Target, protein spaetzle from Attini: MKQTFCEDVPNYPQEFVNQMLAKNSSLLNYAYEDVLALSPRFDNEEEPLCLSMERLIRPRMAINMKNQWMYIVQAGQNFTQSIRIETCREQGGKCRMIDDFAEGYVTMCKQKFIYRVLSAVSENGEIIRDYFRFPASCCCHVQFQAIEEKARIRSFS

Starting design, a 63-residue minibinder: DEEIKELLKDIKEFLDKSKNEKVKKLLFKLNMKVGAMYADGDDDDLEEMIEEFKKIAKKYPNQ

All structures and binding effects here are computed rather than measured, and they could be mistaken.

## Mutant 1: D16E

If I introduce D16E into the starting design, does predicted binding go down?

Result: Yes, it drops, and the starting design remains the incumbent. Asp16, in the binder's first helix, only grazes target Glu15 and Phe16. The longer glutamate rests against Glu15, bringing like charges together, so repulsion is a likely cause.

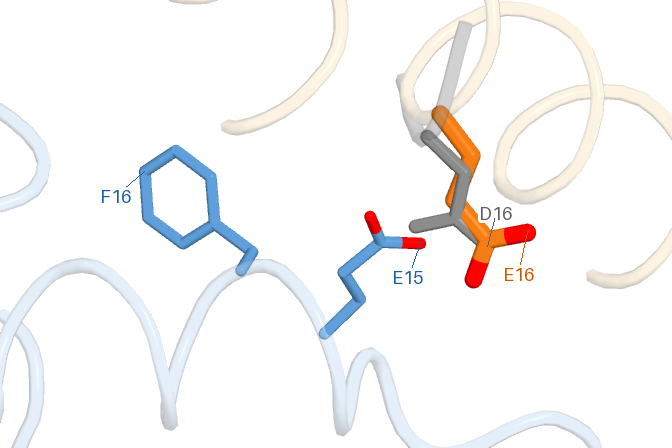
D16E beside target Glu15 and Phe16, with the old side chain in gray, the new one in orange and target residues in blue. Each close-up shows one of several predicted models, with close polar atoms joined by dashes; the discussion ignores those that don't recur across predictions.

## Mutant 2: E21L

In short, what is the expected effect of E21L on binding?

Result: It is expected to enhance binding, and this mutant becomes the incumbent. Position 21, in the binder's second helix, only brushes target Lys23 before and after, so its own contacts don't explain the gain. Elsewhere, binder Phe28 gains contact with target Pro13 and binder Asp16 with target Glu15, while binder Asn31 loses a backbone hydrogen bond to target Tyr71.

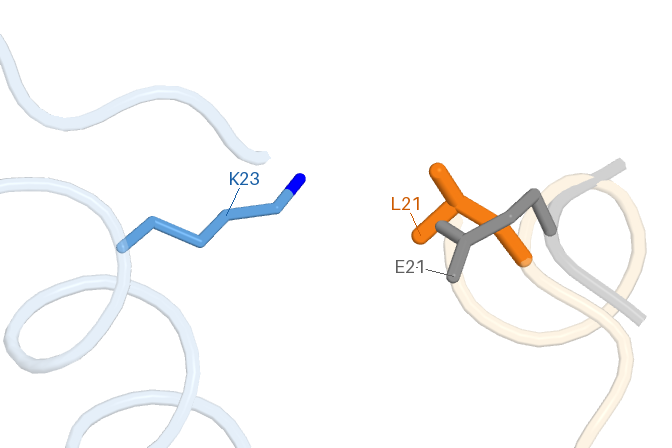
E21L with target Lys23.

## Mutant 3: D16V/M32Y

Claim: D16V/M32Y and the incumbent are predicted to bind about equally. True or false?

Result: False; the mutant is predicted to bind far worse and is dropped. Val16 gives up the contact with target Glu15. In the second helix, Tyr32 keeps methionine's partners, adds target Met70 and Val121, and hydrogen-bonds to the backbone of target Tyr71 and Val121. However, binder Lys9, Lys12 and Leu15 lose contacts. The bulkier ring may shift the first helix, but neither mutation is tested alone.

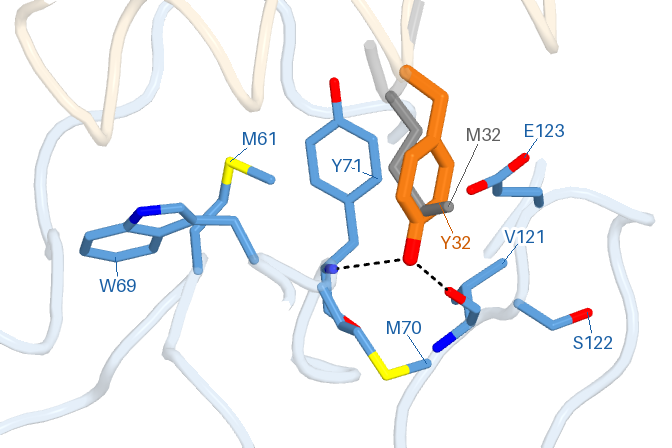
M32Y among target Met70, Tyr71, Val121, Ser122 and Glu123.

## Mutant 4: K12L

True or false: K12L would outperform the incumbent in predicted binding.

Result: False, the two would roughly tie, so the incumbent stays. Lys12, in the first helix, lies against target Asn11 and Tyr12. Leucine keeps Asn11 and trades Tyr12 for Pro13, while binder Lys9 loses Asn11. Leucine's carbon chain seems an adequate substitute for lysine's.

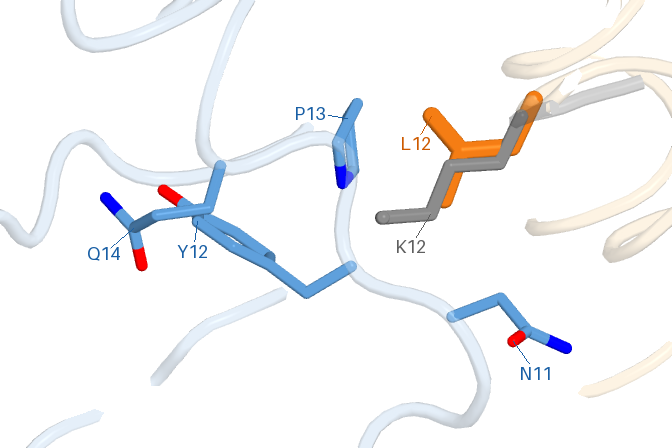
K12L near target Asn11, Tyr12 and Pro13.

## Mutant 5: F28V

So if I introduce F28V, does modelled binding go down?

Result: Yes, it drops, and Phe28 is kept. From the second helix, its ring meets target Pro13, Phe16, Tyr71, Val121 and Gly125. Valine reaches only Phe16, and binder Lys29 and Met32 lose their hold on target Glu123. Valine is probably too small for this largely nonpolar patch.

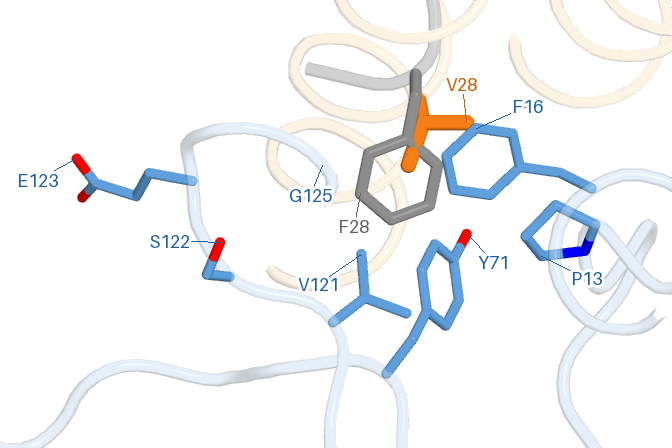
F28V among target Pro13, Phe16, Tyr71, Val121 and Gly125.

## Mutant 6: K12Y

A short answer, please: what is K12Y expected to do to binding?

Result: It is expected to diminish binding greatly, so the incumbent stands. The binder's new tyrosine leaves target Asn11 and Tyr12 to lie on Pro13 and hydrogen-bond to the Glu15 backbone. Binder Asp16 and Asn31 lose packing against target Glu15 and Tyr71, respectively. Since leucine is tolerated here, the ring's bulk is a likelier problem than the lost charge.

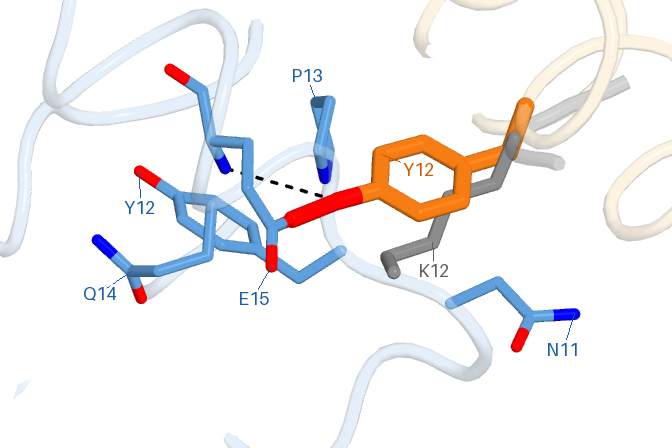
K12Y beside the target stretch from Asn11 to Glu15.

## Mutant 7: D16L/A36L

Claim: D16L/A36L and the incumbent have about the same computed binding. True or false?

Result: False; the mutant's computed binding is far worse, and it is discarded. In the incumbent, Asp16 touches target Glu15, and Ala36 of the second helix sits against target Trp69. The mutant cannot be placed reliably on the target, so its contacts are unknown. Leucine might crowd Trp69, but either mutation could be responsible.

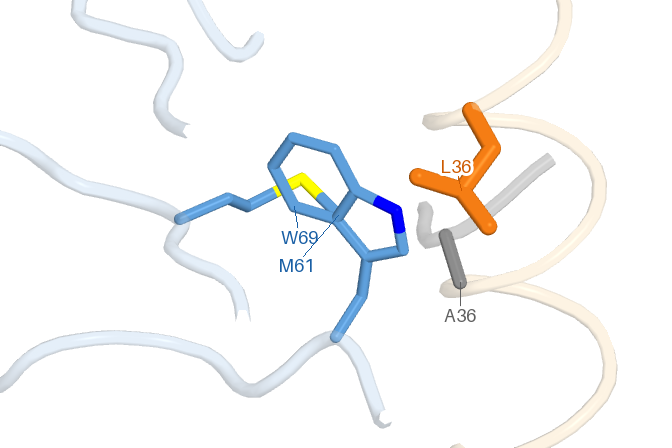
A36L with target Met61 and Trp69.

## Mutant 8: F28L/D40L

True or false: F28L/D40L is predicted to bind better than the incumbent.

Result: False, it is predicted to underperform by a wide margin, and neither mutation is kept. The binder gives up the Phe28 ring that contacts target Phe16 and Tyr71, along with Asp40, which touches and hydrogen-bonds to target Trp69. Both losses could matter, but the mutant's modelled position is too uncertain to say.

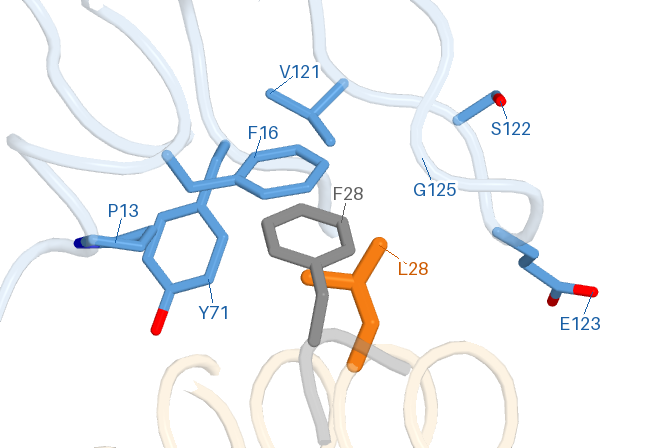
F28L with target Pro13, Phe16, Tyr71 and Val121.

## Mutant 9: L8S/A36F

If I make L8S/A36F, does predicted binding fall?

Result: Yes, sharply, and the incumbent stays. Binder Leu8, in the first helix, only skims target Pro10, Asn11 and Tyr71, while binder Ala36 meets target Trp69. No dependable arrangement emerges for the mutant. Serine could weaken the binder's own fold, or phenylalanine could be too large beside Trp69.

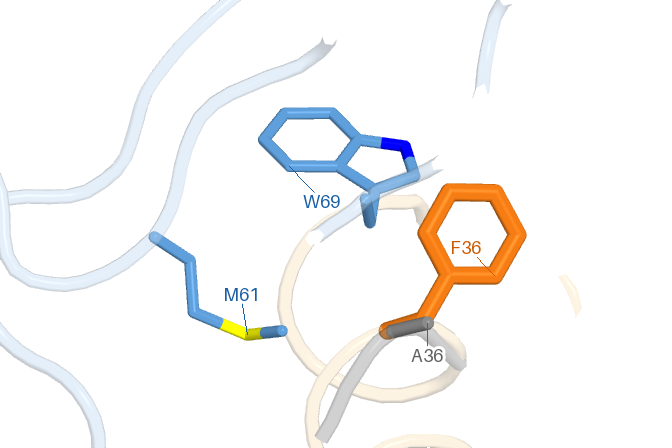
A36F near target Met61 and Trp69, with the mutant laid onto the earlier design's pose.

## Mutant 10: L15F/Y38T

Briefly, what is the expected effect of L15F/Y38T on binding?

Result: It is expected to diminish binding greatly, and the pair is dropped. Leu15 in the first helix rests on target Phe16, and Tyr38 in the second on target Pro10. Neither replacement holds a lasting contact, and binder Lys5, Lys9 and Lys12 lose packing on target Pro10 or Asn11. New contacts from binder Leu8 and Asn31 to Asn11 apparently fail to compensate.

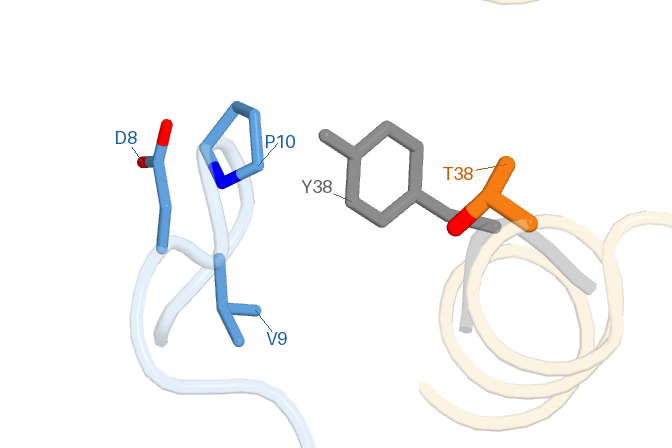
Y38T beside target Asp8, Val9 and Pro10.

## Mutant 11: A36V/Y38L

Claim: A36V/Y38L and the incumbent are modelled to bind about equally. True or false?

Result: False; the mutant is modelled to bind far worse and is set aside. Binder Val36 still meets target Trp69, and binder Leu38 still meets target Pro10. Among other shifts, though, binder Asp40 loses its hydrogen bond to Trp69. The branched side chains may fit less well, but the contacts only partly explain so large a drop.

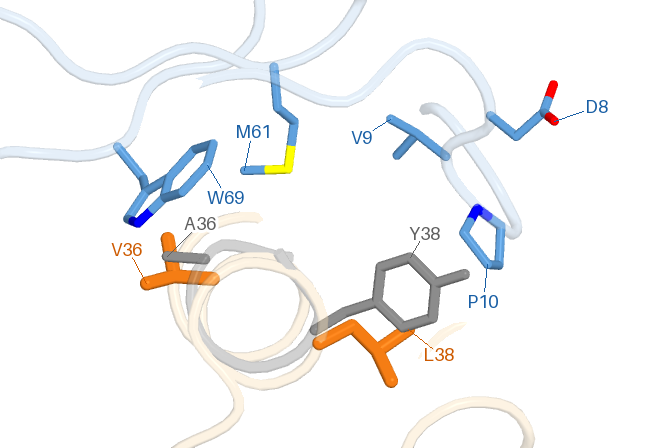
A36V/Y38L with target Val9, Pro10, Met61 and Trp69.

## Mutant 12: L21K/N31Q

True or false: L21K/N31Q would beat the incumbent in computed binding.

Result: False, it would underperform, so the incumbent holds. Binder Asn31 touches and hydrogen-bonds to target Tyr71, whereas the longer glutamine makes only glancing contact. Binder Lys21 loses leucine's faint contact with target Lys23, and several first-helix contacts disappear. The missing hydrogen bond is a plausible cause, though the two mutations cannot be separated.

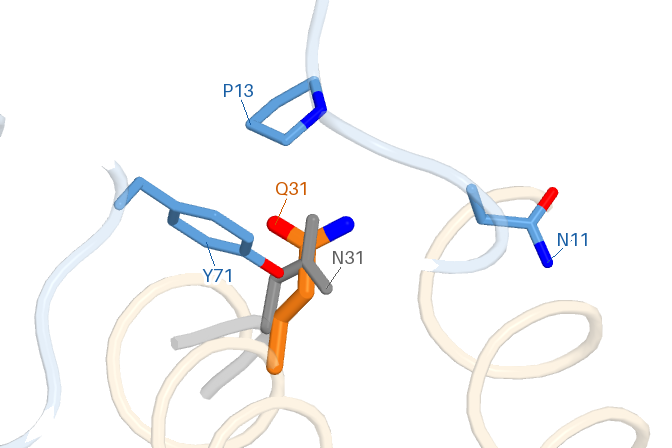
N31Q near target Asn11, Pro13 and Tyr71.

## Mutant 13: Y38W

So if I introduce Y38W, does predicted binding go down?

Result: No, it goes up, and Y38W joins E21L in the incumbent. Binder Tyr38 lies against target Pro10 alone. Tryptophan keeps that contact and extends to target Cys6 and Val9, so its broader ring probably buries more of this nonpolar surface.

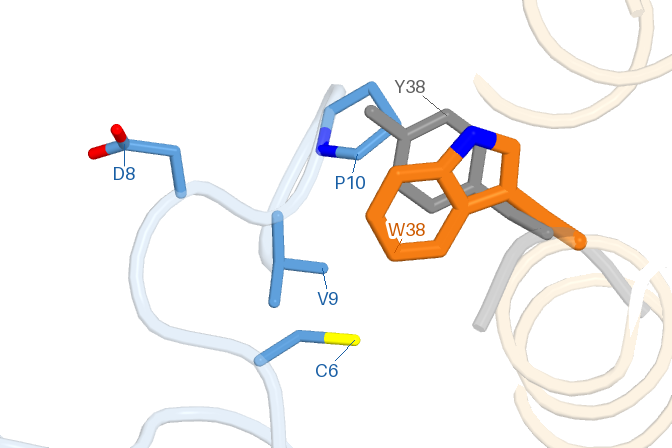
Y38W beside target Cys6, Asp8, Val9 and Pro10.

## Mutant 14: F14A

What is F14A expected to do to binding?

Result: It is expected to have essentially no effect and is not carried forward. Neither phenylalanine nor alanine at this first-helix position stays in contact with the target, which probably explains why removing the ring matters so little.

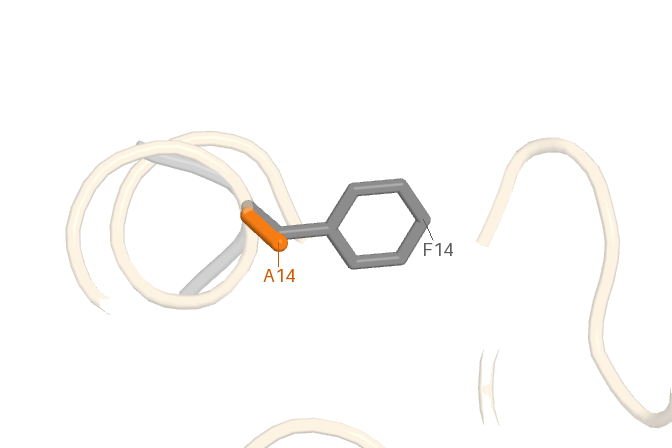
F14A, with no target residue close enough to be drawn.

## Mutant 15: N31H/M32L

Claim: N31H/M32L and the incumbent are predicted to bind about equally. True or false?

Result: False; the mutant is predicted to bind better and becomes the incumbent. Binder His31 keeps asparagine's hydrogen bond to target Tyr71 and adds one through its own backbone. It also hydrogen-bonds to the backbone of target Asn11 and nestles against Pro13 and Tyr71. A flat, polar ring seems suited to a spot that offers both packing and hydrogen bonding.

Binder Leu32 keeps target Tyr71 and Glu123 while trading Ser122 for Met70, and binder Lys25 gains target Gly125. The gain belongs to the pair, since neither mutation is tried alone.

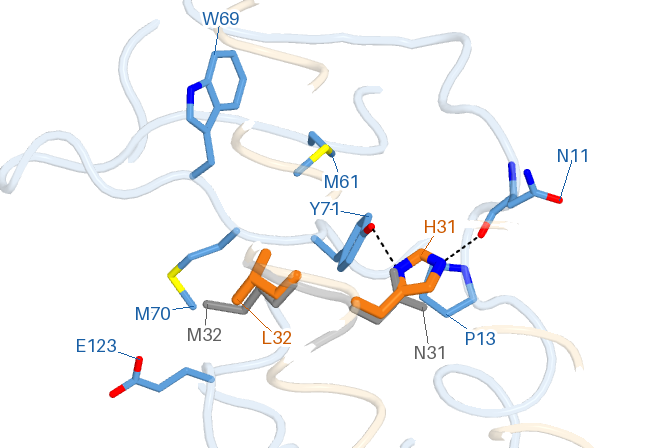
N31H/M32L among target Asn11, Pro13, Met70, Tyr71 and Glu123.

## Mutant 16: K12R

True or false: K12R would outperform the incumbent in modelled binding.

Result: False, the two would be about level, and binder Lys12 stays. Like leucine, arginine keeps target Asn11 and swaps target Tyr12 for Pro13. The position appears to accept nonaromatic chains with or without a positive charge.

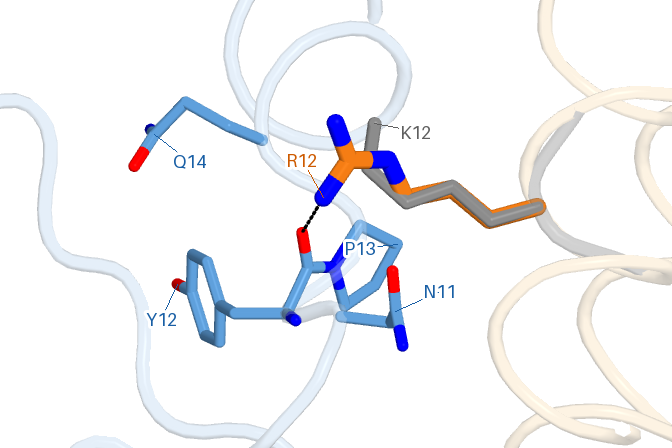
K12R near target Asn11, Tyr12 and Pro13.

## Mutant 17: L32N

If I introduce L32N, does computed binding go down?

Result: No, it holds steady, and the incumbent is kept. Binder Leu32 touches target Met70, Tyr71 and Glu123. Asparagine retains only Tyr71 but hydrogen-bonds to the backbone of target Trp69, while binder Asp40 loses its packing against Trp69. The new bond may offset the lost contacts.

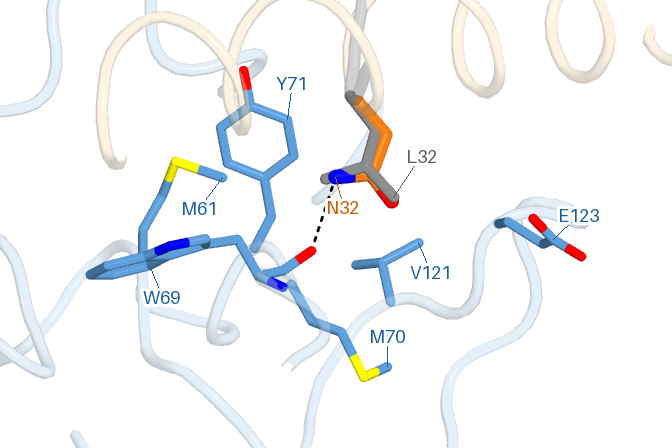
L32N with target Trp69, Met70, Tyr71 and Glu123.

## What does this target want from a binder?

The best design carries E21L/N31H/M32L/Y38W and is predicted to bind far better than the start, with a confidently modelled interface.

Final sequence: DEEIKELLKDIKEFLDKSKNLKVKKLLFKLHLKVGAMWADGDDDDLEEMIEEFKKIAKKYPNQ

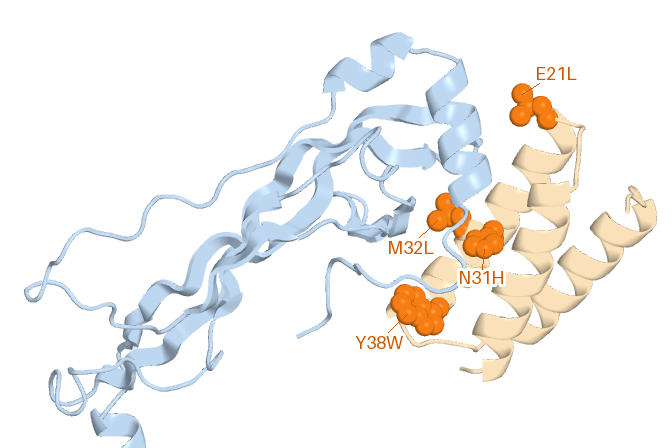
The final complex, with the target in pale blue, the binder in pale orange and the side chains that differ from the start as orange spheres.

The predictions favor rings along the binder's second helix. Phe28 covers the target patch of Pro13, Phe16, Tyr71 and Val121, and Trp38 spans target Cys6, Val9 and Pro10. His31, favored together with Leu32, links target Asn11 and Tyr71 through hydrogen bonds. Position 32 accepts asparagine about as well as leucine, and leucine is preferred to glutamate at 21 for reasons the contacts leave open.

Around target Trp69, the favored design keeps small side chains, Ala36 and Ala39, plus the hydrogen-bonding Asp40. In its first helix, Lys5, Leu8, Lys9 and Lys12 lie along target Pro10 to Tyr12, and Leu15 meets target Phe16.

The predictions disfavor shrinking binder Phe28 to valine, placing tyrosine at 12, or lengthening Asp16 to glutamate beside target Glu15. Larger residues at 36 and nonaromatic ones at 38 also look worth avoiding, though that evidence comes only from double mutants.